User: What is the target, and where does the binder sit?

Reply: It is inositol monophosphatase from Oceanospirillales, possibly just one domain. The binder, a nanobody, sits against a group of helices and neighbouring loops. The structures and outcomes here come from computation, with no binding measured.

User: These are the sequences, numbered sequentially rather than by an antibody scheme.

Target: MQPLVNLALRAARNAGQDLVRSLDRFDPYQSSDQEKSKFVADCAIGLEKSIIFELKNACPEDSYQGRETGFHSPAEGTPRNQWQICVIDDLVNFRVGLPDFAIIVSYIVNGKTEHTVVINPMNGDEFSASRGRGAQLNNRRLRCGQLREINQALIGFKTPNHTEGERAFENRQKITSLISQANDVRALGSSVLMMAYTAADRLHGAMLCDMDEFSLNAGSLIAHEAGCLTANLTGQPLIKAPADILVANPRLLKELIQKV

Starting nanobody: EVQLQASGGGLVQAGGSLRLSCAASRSLSSLFTMGWYRQAPGKQRELVASISSSGYTNYPDSVKGRFAISRDNAENTVYLQMNSLKPEDTAVYYCNTVTFRGQQFWGQGTQVTVSS

A model of the two together, with the target as the first chain:
């Protein structure tokens, strides 16, 4: 286990424990919509700041990018490398009380994701990956599956963020095609967790619309280090956020590009 | 869908103040963040201020201490108070929101011109 990955895991675990405690004390049935929105934002922002504070103490020469809090300059000197932090992916699942969401802590070197940690604090899943050193779930090495036939596959999906517009319509048609051809589908909410599940062969693949940079960087590293590939919905491998992506083992990915 | 209506731009002398308003077509309780971006001719659009549903604000160094974002949940409106304006603040200002689902919506721009 890489030293920076150990640091990220500790910070993410600490934030995850606080997040679960806050969620246990929150009563959604006695809360207005405004109170729910404030609670979600307080959790996301507060724990993101807590992670960044802990990382700054250990890595004072790095910069930090929080999805919610933005850029944080290094405590000392000029920036060496960058951390990316997202406490709650998916915000909708967290807000409604569905237990499928993740804390993301990633380390970026020369614009590339070098290390990432993705944990679900509700079930104890701790995914990690380091460039060129593989991916893990709870200290077990990850390898994606070898299933090649879409009609035997369990495939995750995330619908477009918008209900209207030409791109959203086209992507929903691709999702309909996916549903008609796959053995079964799952719409779990968190895109980063569906990429991690694909890396762990819990899902055989996923079609994920409108991924942000934090989830894409983390999920892509975990998936690639487990032997999966990614492509956009037209089959091109170069992907920038916000992005619509396919992830699967190489053989299934080829079939997804061709048939969906 | 969320419609955003921006207003309050205009011409002002350096050192002056303006207040921009952004009215949302639905309750701010369904929106995760609200923000203001600006785009000067020939430049990329840049964040100027953001405010979360918890009231947490973000500013780039170029405007920190001079600009203040605030929200009025009862009016479904977000404000940008711009003080100590400089000619380099001249740009088209756009309001923006991000929902809990990650959807982004943009208002039409409002021109701010700061004369020296």
């Amino acid at each position: 286990m890489q030293p920076l990955v150990n640091l990220a895991l500790r910070a993410a675990r600490n934030a995850g424990q606080d997040l679960v405690r806050s969620l246990d004390r929150f009563d959604p049935y006695q809360s207005s919509d405004q109170e729910k929105s404030k609670f979600v934002a307080d959790c996301a922002i507060g724990l993101e700041k807590s992670i960044i504070f802990e990382l700054k103490n250990a890595c004072p020469e790095d910069s930090y990018q929080g999805r919610e809090t933005g850029f944080h300059s290094p405590a000392e000197g000029t920036p060496r490398n960058q951390w990316q932090i997202c406490v709650i992916d998916d915000l909708v699942n967290f807000r409604v009380g569905l237990p499928d969401f993740a804390i993301i802590v990633s380390y970026i070197v020369n614009g590339k994701t070098e290390h990432t940690v993705v944990i679900n604090p509700m079930n104890g899943d701790e995914f990690s990956a380091s460039r060129g050193r593989g991916a893990q779930l709870n200290n077990r090495r990850l390898r994606c599956g070898q299933l090649r036939e879409i009609n035997q596959a369990l495939i995750g999906f995330k619908t477009p963020n918008h209900t209207e517009g030409e791109r959203a319509f086209e992507n929903r048609q691709k999702i309909t095609s996916l549903i008609s051809q796959a053995n079964d589908v799952r719409a779990l909410g968190s895109s980063v967790l569906m990429m991690a599940y694909t890396a762990a062969d819990r899902l055989h693949g996923a079609m994920l619309c409108d991924m942000d940079e934090f989830s894409l960087n983390a999920g892509s590293l975990i998936a690639h280090e487990a032997g999966c590939l990614t492509a956009n919905l037209t089959g091109q491998p170069l992907i920038k956020a916000p992005a619509d992506i396919l992830v699967a083992n190489p053989r299934l990915l080829k079939e997804l590009i061709q048939k969906v | 869908e969320v419609q955003l209506q921006a207003s309050g731009g205009g011409l002002v002398q350096a050192g002056g103040s303006l207040r921009l308003s952004c009215a949302a077509s639905r309750s701010l309780s369904s929106l995760f963040t609200m923000g203001w971006y600006r785009q000067a001719p020939g430049k990329q659009r840049e964040l100027v201020a953001s405010i979360s549903s918890s009231g947490y604000t973000n500013y780039p160094d170029s405007v920190k201490g001079r600009f203040a974002i605030s929200r009025d949940n009862a009016e479904n409106t977000v404000y940008l108070q711009m003080n100590s304006l400089k000619p380099e603040d001249t740009a088209v200002y756009y309001c923006n929101t991000v929902t809990f689902r990650g959807q982004q919506f943009w208002g039409q721009g409002t021109q701010v011109t700061v004369s020296s």

All edits are to the nanobody. I only have budget for variants that improve binding. Does tyrosine 56 to proline with phenylalanine 105 to leucine qualify?

Reply: It doesn't; predicted binding drops sharply. Tyr56 in CDR2 lies against the target's Ile45, Lys49 and Thr69, and Phe105 in CDR3 against its His162. The variant has no reliable placement. Losing either ring could be responsible, as could proline's constraint on the backbone.

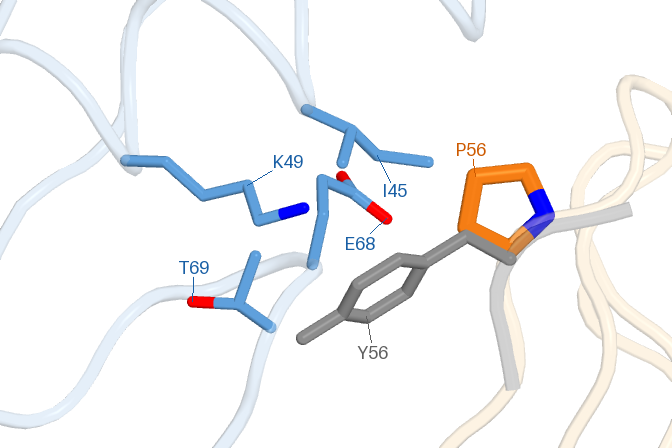
Tyrosine 56 to proline, overlaid on the earlier pose near Ile45, Lys49 and Thr69, with the old side chain gray, the new orange and target residues blue. These views use one predicted model apiece and draw its polar contacts as dashes; the text counts only contacts that most of the models share.

User: Would ordering serine 30 to arginine with phenylalanine 32 to tyrosine give me a better binder?

Reply: Yes, a much better one, by prediction. In CDR1, Ser30 has no consistent partner, whereas Arg30 forms a salt bridge with the target's Asp33, despite the like charge of its Arg95 nearby. Tyr32 keeps phenylalanine's contacts with the target's Ala41, Glu68 and Leu91 and adds a hydrogen bond to Glu68. Either gain may outweigh the hydrogen bond that the binder's Ser53 loses. This becomes the working design.

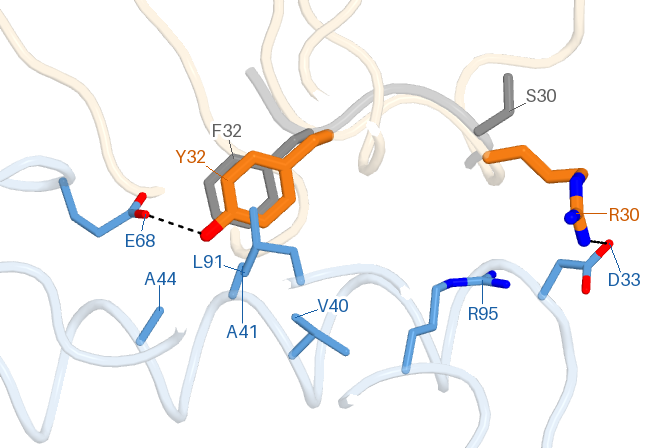
Serine 30 to arginine and phenylalanine 32 to tyrosine, near target Asp33, Glu68 and Leu91.

User: Would arginine 30 to leucine with tyrosine 32 to glutamate outcompete the working design?

Reply: No, it is predicted to lose badly, and its position is uncertain. Leucine cannot form the salt bridge to the target's Asp33, while glutamate replaces a ring with a negative charge where Glu68 could repel it.

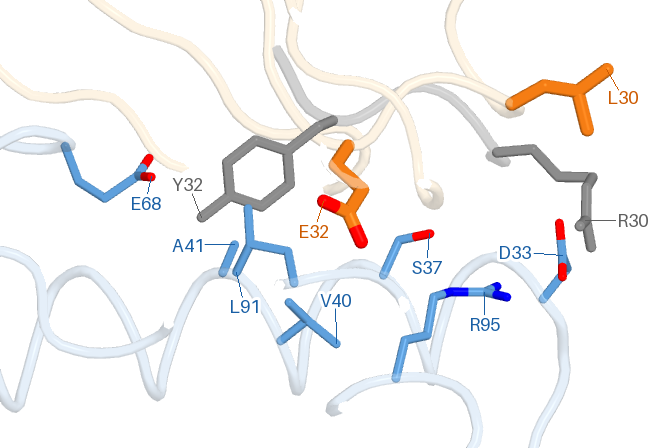
Arginine 30 to leucine and tyrosine 32 to glutamate, near target Asp33, Glu68 and Leu91.

User: Does serine 53 to tryptophan with glycine 102 to asparagine bind more tightly?

Reply: No; modelled binding is far weaker, with no dependable pose. Ser53 in CDR2 rests on the target's Ser37, and Gly102 in CDR3 just grazes its Asn161. Tryptophan may be too bulky, or the loop may need glycine's flexibility.

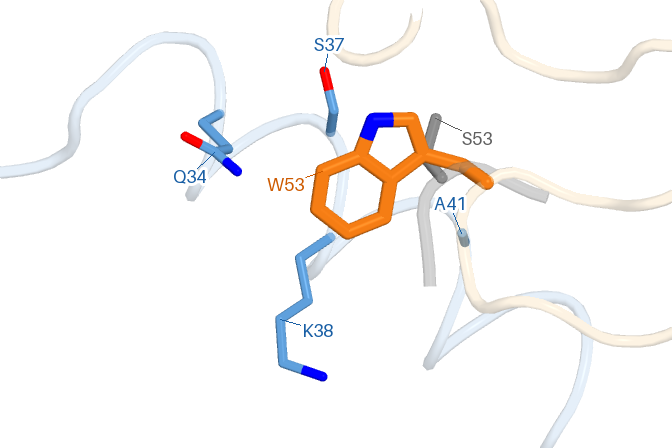
Serine 53 to tryptophan, near target Ser37, Lys38 and Ala41.

User: Does arginine 101 to aspartate merit my budget?

Reply: It doesn't; expected binding falls steeply. Arg101 in CDR3 hydrogen-bonds to the target's Thr159 and Asn161 and to the backbone of Thr159 and Pro160. Aspartate is shorter and cannot donate those side-chain hydrogen bonds, which probably explains why the variant finds no clear position.

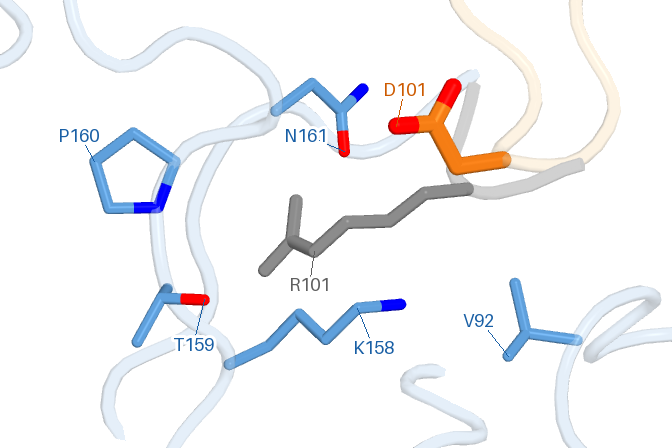
Arginine 101 to aspartate, near target Thr159, Pro160 and Asn161.

User: Would ordering tyrosine 32 to tryptophan with glutamine 103 to arginine get me a better binder?

Reply: No, the prediction is a far worse one that cannot be placed reliably. Tryptophan is larger and lacks the hydroxyl Tyr32 offers the target's Glu68. Gln103 in CDR3 touches the target's Asn161 and hydrogen-bonds to its backbone, a fit that the longer arginine might upset.

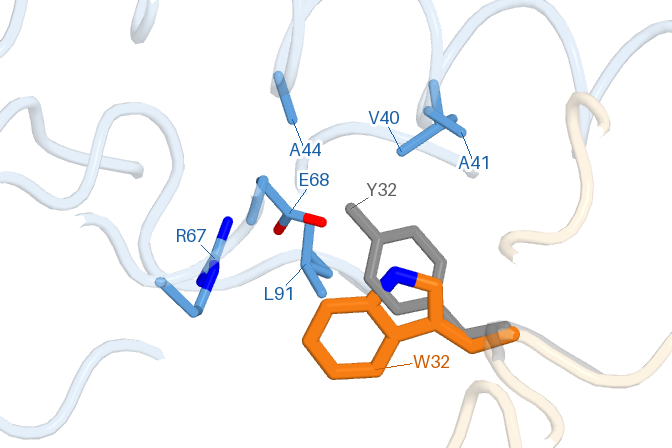
Tyrosine 32 to tryptophan, overlaid on the earlier pose near target Ala41, Glu68 and Leu91.

User: Would tyrosine 32 to tryptophan with asparagine 58 to tyrosine outcompete the working design?

Reply: No, it is expected to lose heavily, again without a settled pose. Asn58 in CDR2 hydrogen-bonds to the backbone of the target's Glu68, so both edits alter that residue's partners. Trp32 is the common suspect in these two variants, but it is never tested alone.

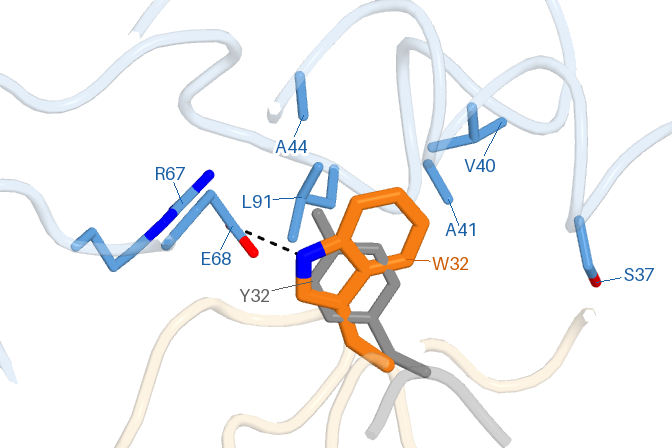
Tyrosine 32 to tryptophan, near target Val40, Ala41, Glu68 and Leu91.

User: Does serine 29 to lysine with phenylalanine 100 to isoleucine bind more tightly?

Reply: No; computed binding is much weaker, and the nanobody shifts. Ser29 in CDR1 touches the target's Asp33 and Gln34, and its backbone hydrogen-bonds to Ser37; Lys29 holds no lasting contact. In CDR3, Phe100 covers the target's Ser37, Val40 and Arg95, whereas Ile100 meets Leu91, Val92 and Arg95. Both edits seem to loosen the hold around Ser37.

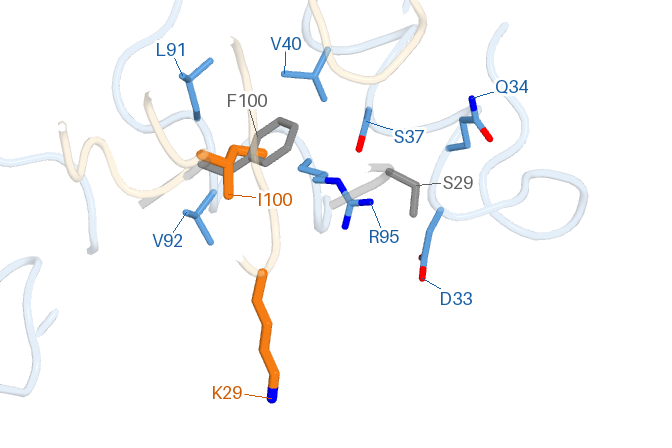
Serine 29 to lysine and phenylalanine 100 to isoleucine, near target Asp33, Ser37, Val40 and Arg95.

User: Is serine 52 to phenylalanine worth my budget?

Reply: It is; predicted binding goes up. Ser52 in CDR2 hardly reaches the target's Ala41 and Ile45. Phe52 lies against Ile45 and Glu68, and the binder's Ser53 regains its hydrogen bond to the target's Ser37 backbone. The ring probably fills spare room beside a hydrophobic side chain. Phe52 joins the working design.

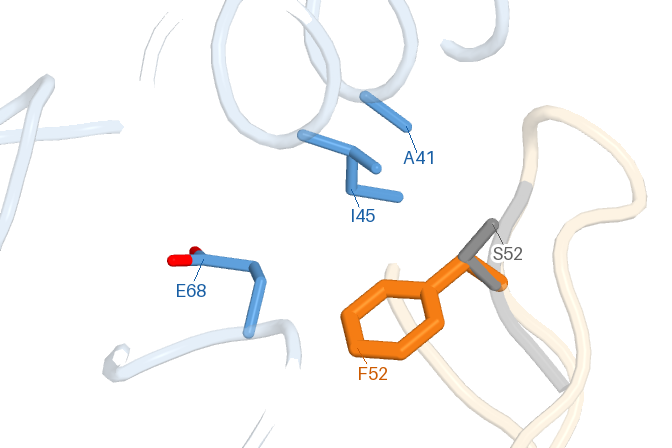
Serine 52 to phenylalanine, near target Ala41, Ile45 and Glu68.

User: Would ordering serine 54 to phenylalanine give me a better binder?

Reply: No, a far worse one in the modelling, with no trustworthy placement. Ser54 in CDR2 already sits against the target's Ala41 and Asp42, so a ring may not have room.

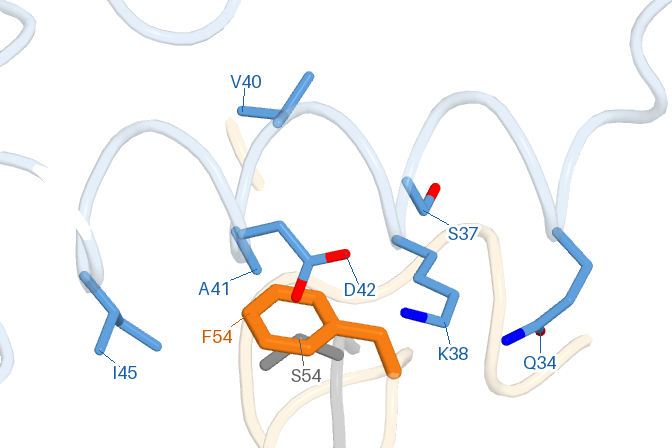
Serine 54 to phenylalanine, overlaid on the earlier pose near target Lys38, Ala41 and Asp42.

User: Would serine 54 to histidine outcompete the working design?

Reply: No, it is predicted to lose by a wide margin. His54 keeps the target's Ala41 and Asp42 and adds Lys38 and Ile45, so the contacts alone don't explain the loss. With both a polar and a nonpolar ring faring poorly, size is the likely problem.

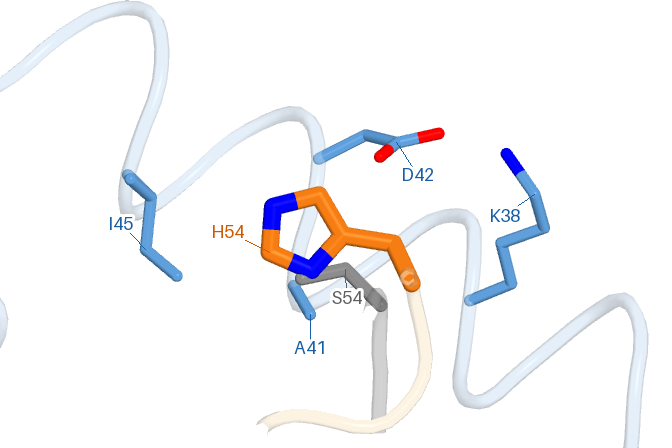
Serine 54 to histidine, near target Lys38, Ala41, Asp42 and Ile45.

User: Does serine 29 to aspartate with asparagine 58 to lysine bind more tightly?

Reply: Yes, it is predicted to. Asp29 keeps serine's contacts with the target's Asp33, Gln34 and Ser37. Lys58 preserves the hydrogen bond to the target's Glu68 backbone and also lies against Thr69. That added contact, or a positive charge near Glu68, may help, but neither edit is isolated. Both enter the working design.

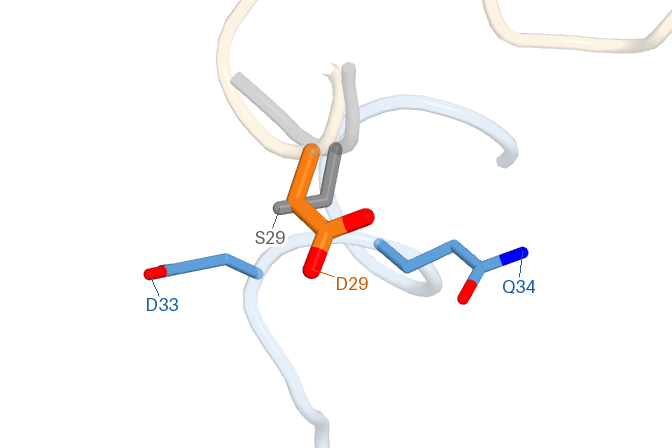
Serine 29 to aspartate, near target Asp33 and Gln34.

User: Does tyrosine 56 to aspartate with glycine 102 to tyrosine qualify for my budget?

Reply: It doesn't; modelled binding falls a long way, and the pose is unresolved. Aspartate removes the ring covering the target's Ile45 and Lys49, while tyrosine adds bulk where glycine only brushes its Asn161. Either could do the damage.

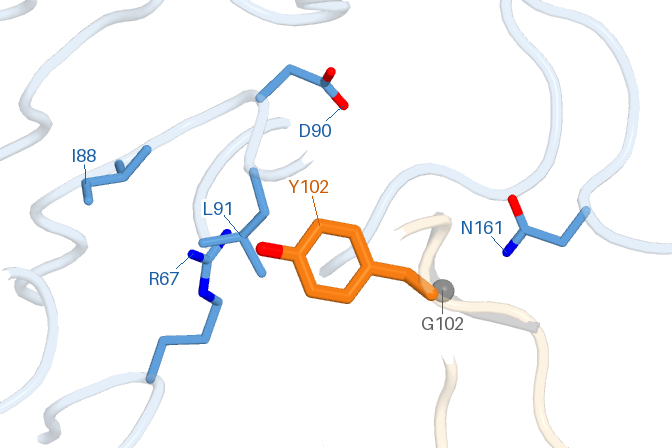
Glycine 102 to tyrosine, overlaid on the earlier pose near target Asp90, Leu91 and Asn161.

User: Would ordering phenylalanine 100 to methionine give me a better binder?

Reply: No, a worse one, as computed. Met100 touches the same target residues as Phe100 now does: Ser37, Val40, Leu91 and Arg95. Elsewhere, the binder's Lys58 loses contact with the target's Thr69. A flat, rigid ring may fit this patch better than a flexible chain.

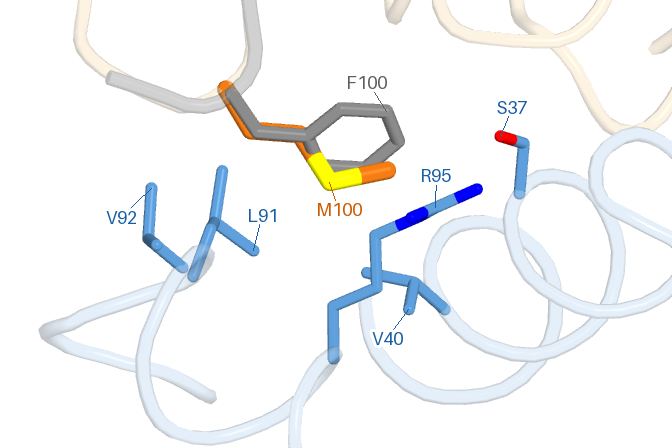
Phenylalanine 100 to methionine, near target Ser37, Val40, Leu91 and Arg95.

User: Which design comes out best?

Reply: The one carrying Asp29, Arg30, Tyr32, Phe52 and Lys58. It is predicted to bind far better than the start, with a confidently modelled interface.

Final nanobody: EVQLQASGGGLVQAGGSLRLSCAASRSLDRLYTMGWYRQAPGKQRELVASIFSSGYTKYPDSVKGRFAISRDNAENTVYLQMNSLKPEDTAVYYCNTVTFRGQQFWGQGTQVTVSS

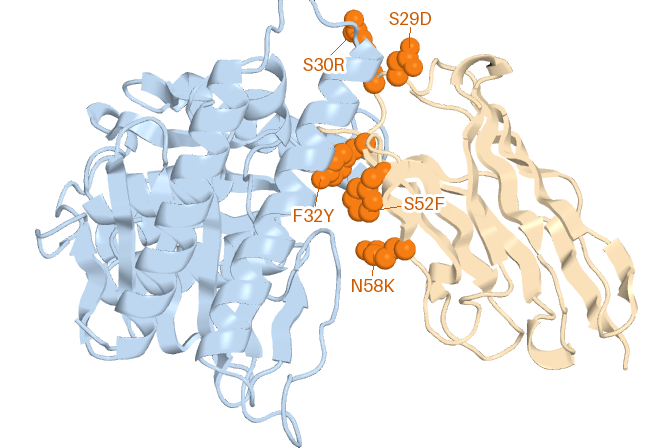
The final complex, with the target pale blue, the binder pale orange and side chains that differ from the start as orange spheres.

User: What does this target want from a binder?

Reply: The predictions favor aromatic rings on its hydrophobic patches: binder Phe52 and Tyr56 at Ile45, Tyr32 at Ala41 and Leu91, and Phe100 at Val40 and Leu91. They also favor hydrogen-bond donors and positive charges: binder Arg30 for the target's Asp33, Tyr32 and Lys58 for Glu68, and Arg101 for the loop from Thr159 to Asn161. Binder position 29 suits a short polar residue, and 54 a small one.

They argue against rings at 54, aspartate at 101 and methionine at 100. On evidence from paired edits only, they also discourage tryptophan or glutamate at 32, bulk at 53 or 102, and removing the ring at 56.